A tryptophan in a loop was the most distinctive residue of the site on this target, a CENP-V/GFA domain-containing protein from Gammaproteobacteria. The binder was a nanobody, and both chains are numbered sequentially, without an antibody numbering scheme. All structures and effects on binding here were a model's predictions, not measurements.

Target: MNTGSCLCGKVTYQIKGALGDVRYCYCETCRKASGSAFSANAKIPQQHFTLLRGWESLSRYESRPGKYRYFCSCCGSPIYVTVREEPDLVRVRLGGLNFEPETAITAHMWVDEKPLWHVIHDDPPQYPDVYDGSLD

Starting nanobody: QVQLQESGGGLVQAGGSLRLSCAASAAIFRTYIMGWYRQAPGKERAAAAAALPDGVIFAADSVKGRFTISRDNAKNTVYLQMNSLKPEDTAVYYCAAKSLRIGGPSYWGQGTQVTVSS

Structure prediction before any mutation:
């Protein structure tokens, strides 16, 4: 059973199927939302993401029109993001996973906004912004 | 004025089905989590199912496979389809709308009685 949770455990979810491509995003909004040099996320079909517990503890922040960042209101853990232009997808924040996905990182996005204190040491491609015309 | 309009309750034989409806204003429906709670006699109110505005859903273990929540965006209405009803499903069912903003309000319907006879 592939599950994830927030830090306090109030919000839990299940992920069906493979995560597919895992991407790191270095844009300023992702850094501030995650408290890190980057966010690690994967787009999955909405039907593959199911809440198991704690929906009452979810809140969201609209970081730009139509982009919603969901988090646990008790402990602040980021959970997932939705974008209005991609209504059938959710972007899962990988830090909450309670399992090891079989997927490796496939790209570094928004490297032009990467902080100087962080160094990328692996081989996947680095893009100054988005690499395939997808929404941020 | 926030008002949640529940309908569809009633008396049904065990094994039967009911469909609850809850209509809300477009503003509430578009931006709030819409959910169903139930309160059985002598018990605390508990969440049965919920649907987020993006379509992500929750269903309690006690109702999984029997109850299905769905949203009709054209009618600003959330439905709870209740199949294979059991006497222990007897409760007052409340529609609720919970804000996704920090510190935002929650709204409750007046409740609709569901009674499952054996």
């Amino acid at each position: 059973m592939n599950t994830g949770s927030c830090l306090c455990g109030k919000v839990t979810y299940q992920i069906k199927g493979a995560l597919g491509d895992v991407r790191y995003c270095y844009c300023e909004t992702c850094r501030k939302a995650s408290g890190s040099a980057f966010s690690a996320n994967a787009k999955i079909p909405q039907q593959h993401f199911t809440l198991l517990r704690g929906w009452e503890s979810l809140s969201r922040y609209e970081s730009r029109p139509g982009k919603y960042r969901y988090f646990c209101s008790c402990c602040g853990s980021p959970i997932y993001v939705t974008v209005r232009e991609e209504p059938d997808l959710v972007r899962v924040r990988l830090g909450g996973l309670n399992f090891e996905p079989e997927t490796a990182i496939t790209a570094h996005m928004w490297v032009d906004e990467k902080p100087l204190w962080h160094v990328i040491h692996d081989d996947p491609p680095q893009y100054p912004d988005v690499y395939d015309g997808s929404l941020d | 004025q926030v008002q949640l309009q529940e309908s569809g309750g009633g008396l049904v034989q065990a094994g039967g089905s009911l469909r609850l409806s809850c209509a809300a204003s477009a503003a509430i429906f578009r931006t709030y989590i819409m959910g169903w709670y139930r309160q059985a006699p002598g018990k605390e109110r508990a969440a049965a199912a919920a649907a987020l505005p993006d379509g992500v859903i929750f269903a309690a273990d006690s109702v999984k496979g029997r109850f299905t929540i769905s949203r009709d965006n054209a009618k600003n209405t959330v439905y709870l389809q209740m199949n294979s009803l059991k006497p222990e499903d007897t409760a007052v069912y409340y529609c609720a709308a919970k804000s996704l903003r920090i510190g935002g309000p929650s709204y409750w319907g007046q409740g609709t009685q569901v009674t499952v006879s054996s």

The starting design, which served as the first lead, surrounded target Trp55 with Ile33, Tyr37, Ala47, Ala50, Phe58 and Lys98. Its CDR2 and CDR3 also lay against nearby target strands.

## Trial 1: position 31

In CDR1, Thr31, which grazed target Arg60, became Lys. Predicted binding was about unchanged, and the edit was dropped. Lysine also only brushed the arginine, whose positive charge it shares.

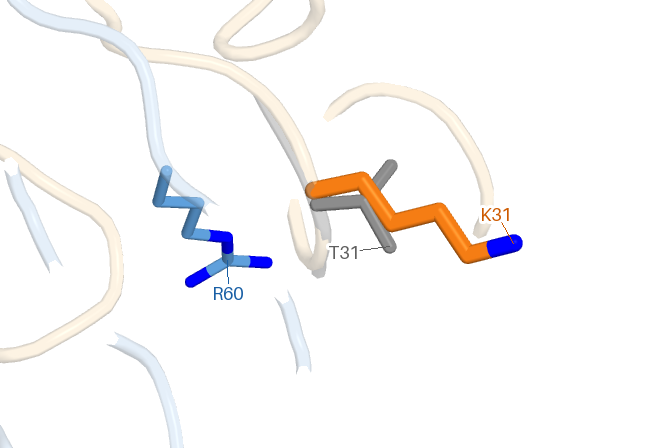
Thr31 to Lys near target Arg60, with the old side chain gray, the new one orange and target residues blue. Throughout, dashed lines are the polar contacts of just the one model drawn; only those that persist from model to model count as bonds in the text.

## Trial 2: CDR2 and CDR3

The edits were Leu52 to Asp, Phe58 to Tyr, Leu100 to Val and Ile102 to Pro. The originals had contacted, respectively, target Tyr70; Leu52 and Trp55; Leu58 through Arg60 and Tyr70; and Ser59, Phe71 and Ser73. The variant underperformed in silico and was discarded. With no reliable pose, no single cause could be identified.

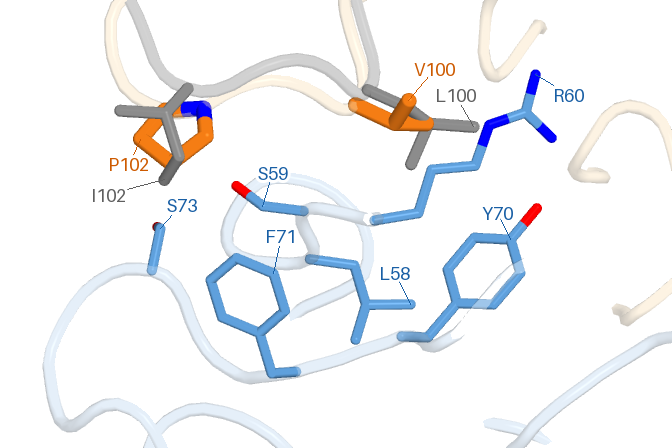
Leu100 to Val and Ile102 to Pro, with target Ser59, Arg60, Tyr70 and Phe71.

## Trial 3: position 54

Asp54 in CDR2 hydrogen-bonded to target Gln46 through its backbone, and to Tyr70 and Tyr80. Changing it to Pro weakened predicted binding, so Asp stayed. The model could not place this variant confidently, perhaps because proline lacks both a carboxylate and a backbone NH.

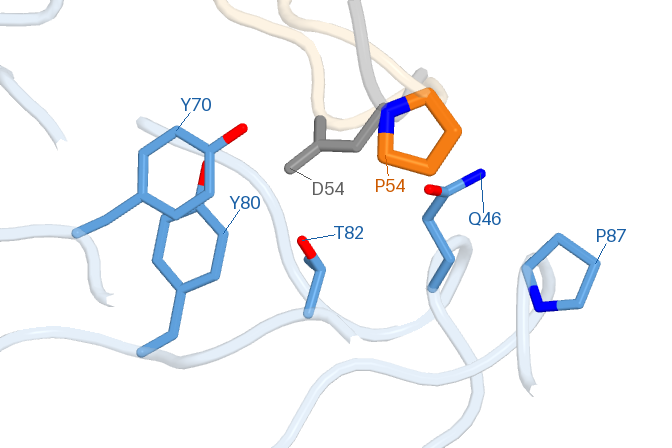
Asp54 to Pro, with target Gln46, Tyr70, Tyr80 and Thr82.

## Trial 4: position 31

Thr31, at the fringe of target Arg60, was changed to Asn. This design was predicted to bind more tightly and became the current lead. Asn31 hydrogen-bonded to Arg60, as did the backbone of binder Arg30. A neutral amide can accept a hydrogen bond from arginine, which probably explained why it helped where lysine had not.

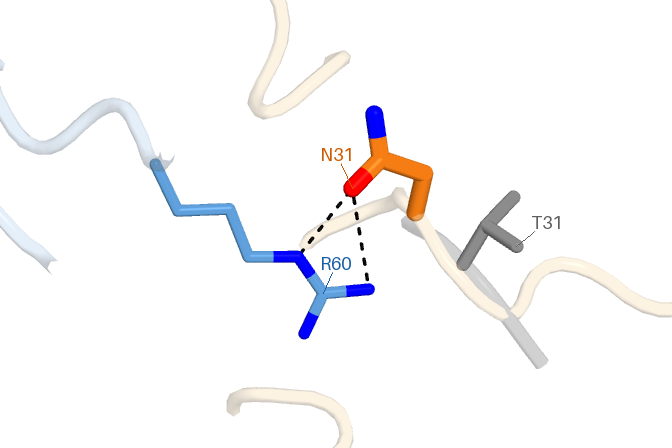
Thr31 to Asn beside target Arg60.

## Trial 5: position 57

Ile57 in CDR2, paired backbone to backbone with target Leu51, became Thr. The two designs performed alike in silico, and Ile was retained. The pairing persisted, suggesting that it tolerated either β-branched side chain.

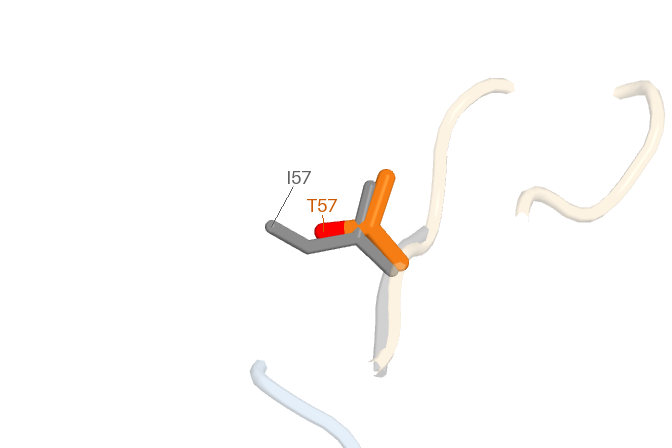
Ile57 to Thr, with no target residue close enough to draw.

## Trial 6: position 54

The edit was Asp54 to Arg. In the current lead, the aspartate formed a salt bridge with target Arg60 and hydrogen bonds to Gln46, Tyr70 and Thr82. Predicted binding was weaker, and the edit was rejected. Arginine kept Gln46 and reached the target backbone at Val83, Glu86, Pro87 and Leu89, but lost Arg60 and Tyr70. Those partners apparently favored an acid.

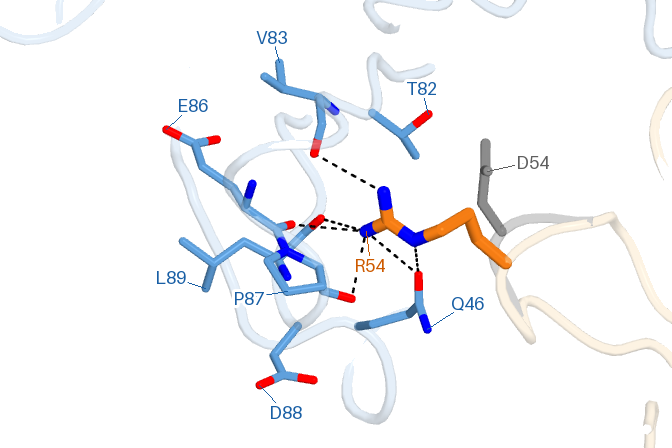
Asp54 to Arg, with target Gln46, Thr82, Val83, Glu86, Pro87 and Leu89.

## Trial 7: position 102

In CDR3, Ile102 rested on target Ser59, Phe71 and Ser73. Replacing it with Thr left predicted binding about level, and the current lead stood. Threonine traded that packing for a hydrogen bond to Ser59, while binder Lys98 lost its bond to the target Glu56 backbone. Gain and loss may have canceled.

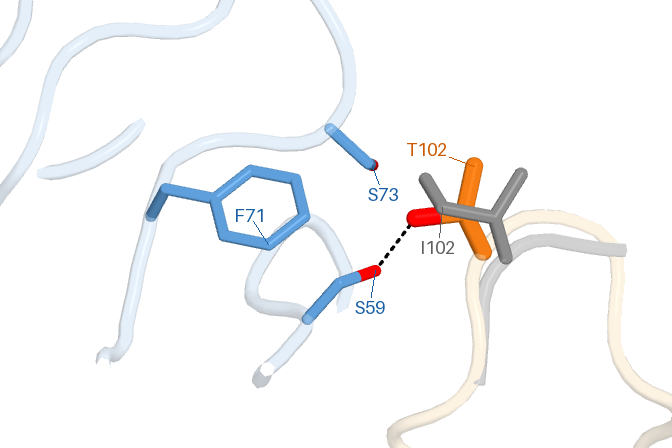
Ile102 to Thr, with target Ser59, Phe71 and Ser73.

## Trial 8: CDR1 and CDR2

This trial combined Asn31 to Tyr, Leu52 to His, Pro53 to Glu and Ile57 to Val. Asn31 had bonded to target Arg60, Leu52 had leaned on Tyr70, Pro53 had skimmed both, and Ile57 had paired with Leu51. The combination underperformed badly in silico and was set aside. No trustworthy pose emerged to explain why.

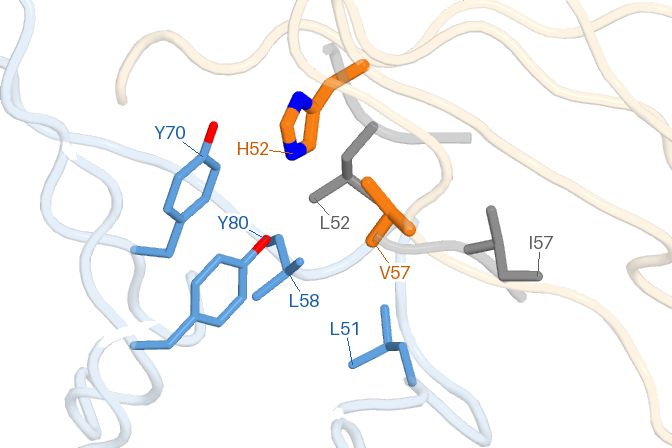
Leu52 to His and Ile57 to Val, with target Leu51, Leu58, Tyr70 and Tyr80.

## Trial 9: position 58

Phe58 in CDR2, which lay against target Leu51, Leu52 and Trp55, became Leu. The variant outperformed the current lead in silico and replaced it. Leucine touched target Leu51, Arg53 and Trp55. Binder Ala59 gained a backbone pairing with target Leu51, and binder Leu52 and Val56 gained packing, although Lys98 lost its bond to the Glu56 backbone. The smaller side chain probably let CDR2 settle closer.

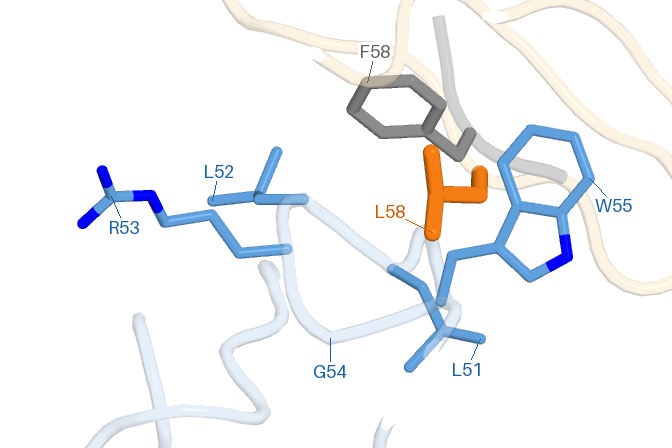
Phe58 to Leu, with target Leu51, Leu52, Arg53 and Trp55.

## Trial 10: position 50

Ala50 in CDR2, in contact with target Trp55, was changed to Ile. Predicted binding was much weaker, so Ala remained. No dependable pose was found; the branched side chain plausibly filled space that the tryptophan needed.

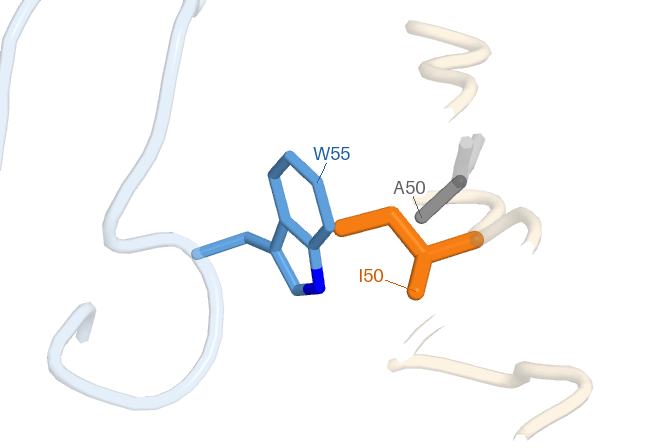
Ala50 to Ile beside target Trp55.

## Trial 11: CDR1 and CDR2

The edits were Arg30 to Asp, Asn31 to Val, Asp54 to Tyr and Leu58 to Phe. The first two residues had bonded to target Arg60, Asp54 to Gln46, Tyr70 and Thr82, and Leu58 had met Leu51, Arg53 and Trp55. This variant was predicted to bind far more weakly and was abandoned. Asp30 kept the backbone bond, but Val31 lost its hydrogen bond, and Tyr54 swapped polar contacts for packing around target Tyr68 and Pro87. Those losses and the returning phenylalanine may all have contributed.

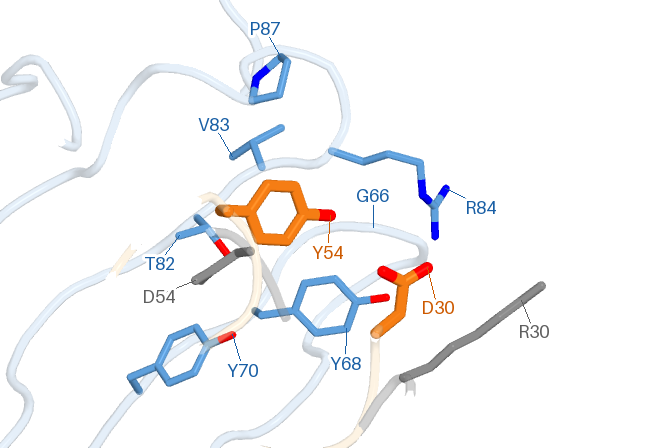
Asp54 to Tyr and Arg30 to Asp, with target Tyr68, Tyr70, Thr82 and Pro87.

## Trial 12: CDR2 and CDR3

Pro53 became Trp, Val56 Ser, Leu58 Pro and Ile102 Tyr. Pro53 had been peripheral, Val56 had nestled among target Gln46, Phe49, Leu51 and Tyr80, Leu58 had flanked Trp55, and Ile102 had covered Phe71. Predicted binding fell sharply, and nothing was kept. The pose was uncertain, though lost hydrophobic packing at positions 56 and 58 was one possible cause.

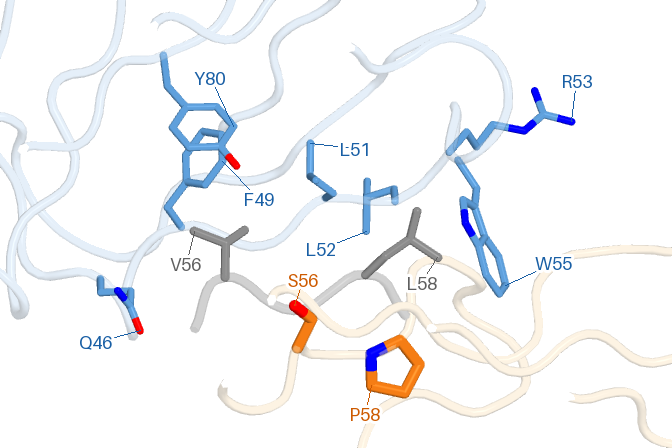
Val56 to Ser and Leu58 to Pro, overlaid on the earlier design's pose, with target Phe49, Leu51, Trp55 and Tyr80.

## Trial 13: CDR1 and CDR2

This trial joined Asn31 to Glu, Gly55 to Asn, Leu58 to Ile and Ala59 to Val. Asn31 had bonded to target Arg60, Gly55 had grazed Gln46, and Leu58 and Ala59 had engaged Leu51. The design fell far below the current lead in silico and was dropped. Glu31 made a salt bridge with Arg60 and Asn55 bonded to Gln46, but binder positions 57 and 59 both stopped pairing with Leu51. That loss may have outweighed the gains.

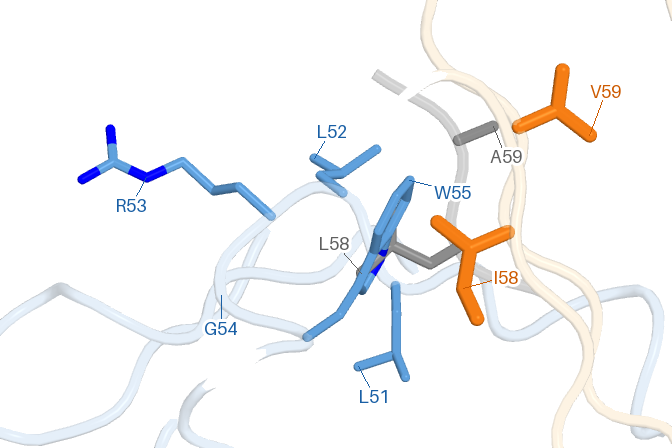
Leu58 to Ile and Ala59 to Val, with target Leu51, Arg53 and Trp55.

## Trial 14: all three CDRs

The edits were Arg30 to Leu, Gly55 to Leu, Ile57 to Arg and Ile102 to Leu. The originals had met target Arg60, Gln46, Leu51 and the Phe71 patch, respectively. The variant was predicted to bind more weakly and went no further. Leu55 added packing on target Gln46 and Tyr80, and Leu30 and Leu102 kept most earlier contacts. Arg57, however, no longer paired with Leu51, a possible but unisolated cause.

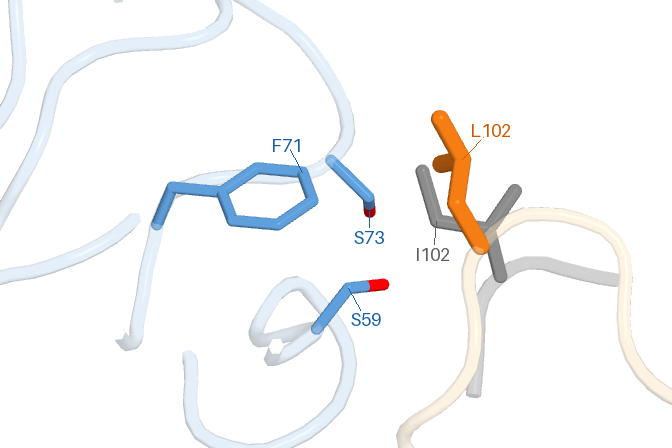
Ile102 to Leu, with target Ser59, Phe71 and Ser73.

## Trial 15: CDR2 and CDR3

Leu52 became Thr, Asp54 Glu, Lys98 Arg and Arg101 Ser. Leu52 had touched target Leu51, Leu58 and Tyr70; Asp54 had bonded to Gln46, Tyr70 and Thr82; Lys98 had lain on Trp55 and Glu56; and Arg101 had skimmed Ser59. Predicted binding was stronger, and all these edits entered the current lead. Glu54 formed a salt bridge with Arg60 and still bonded to Gln46 and Tyr70. Thr52 kept Tyr70, Arg98 kept its packing, Ser101 made no lasting contact, and binder Arg30 lost its bond to Arg60. The longer acid may have reached Arg60 more easily, but no edit was tested alone.

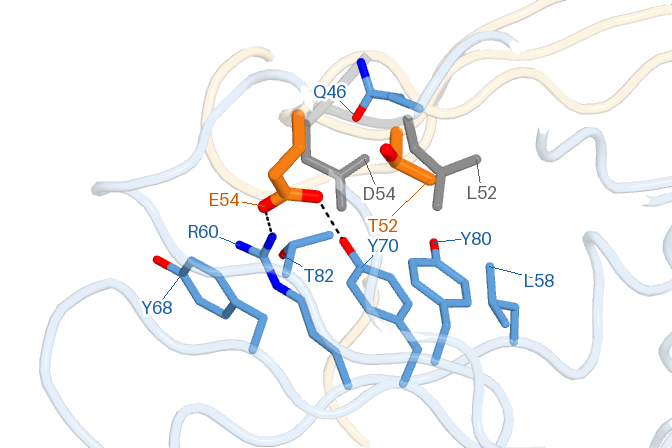
Asp54 to Glu and Leu52 to Thr, with target Gln46, Arg60, Tyr70 and Thr82.

## What the target wanted

The best design overall came from trial 15 and carried Asn31, Thr52, Glu54, Leu58, Arg98 and Ser101. It far outperformed the start in silico, with a confidently modelled interface.

Final nanobody: QVQLQESGGGLVQAGGSLRLSCAASAAIFRNYIMGWYRQAPGKERAAAAAATPEGVILAADSVKGRFTISRDNAKNTVYLQMNSLKPEDTAVYYCAARSLSIGGPSYWGQGTQVTVSS

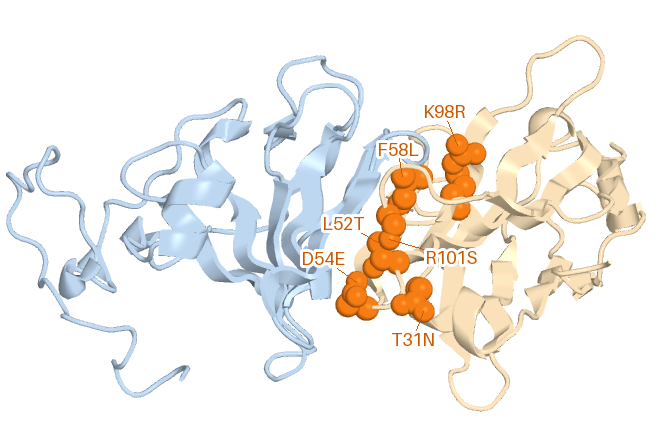
The final complex, with the target pale blue, the binder pale orange and side chains that differ from the start as orange spheres.

The predictions favored a roomy, largely hydrophobic cradle for target Trp55, including binder Ile33, Tyr37, a small Ala50 and Leu rather than Phe at 58. Around target Arg60 and Tyr70, they favored an amide at binder position 31 and an acid at 54. The best design also kept hydrophobic Val56 and Leu100 against the target strands, with backbone pairing from binder 57 and 59 to target Leu51, and from 100 to Arg60. Positions 57 and 102 each tolerated Thr. The predictions argued against bulk at 50, Pro or Arg at 54, and, less directly, combinations that broke the pairing with target Leu51.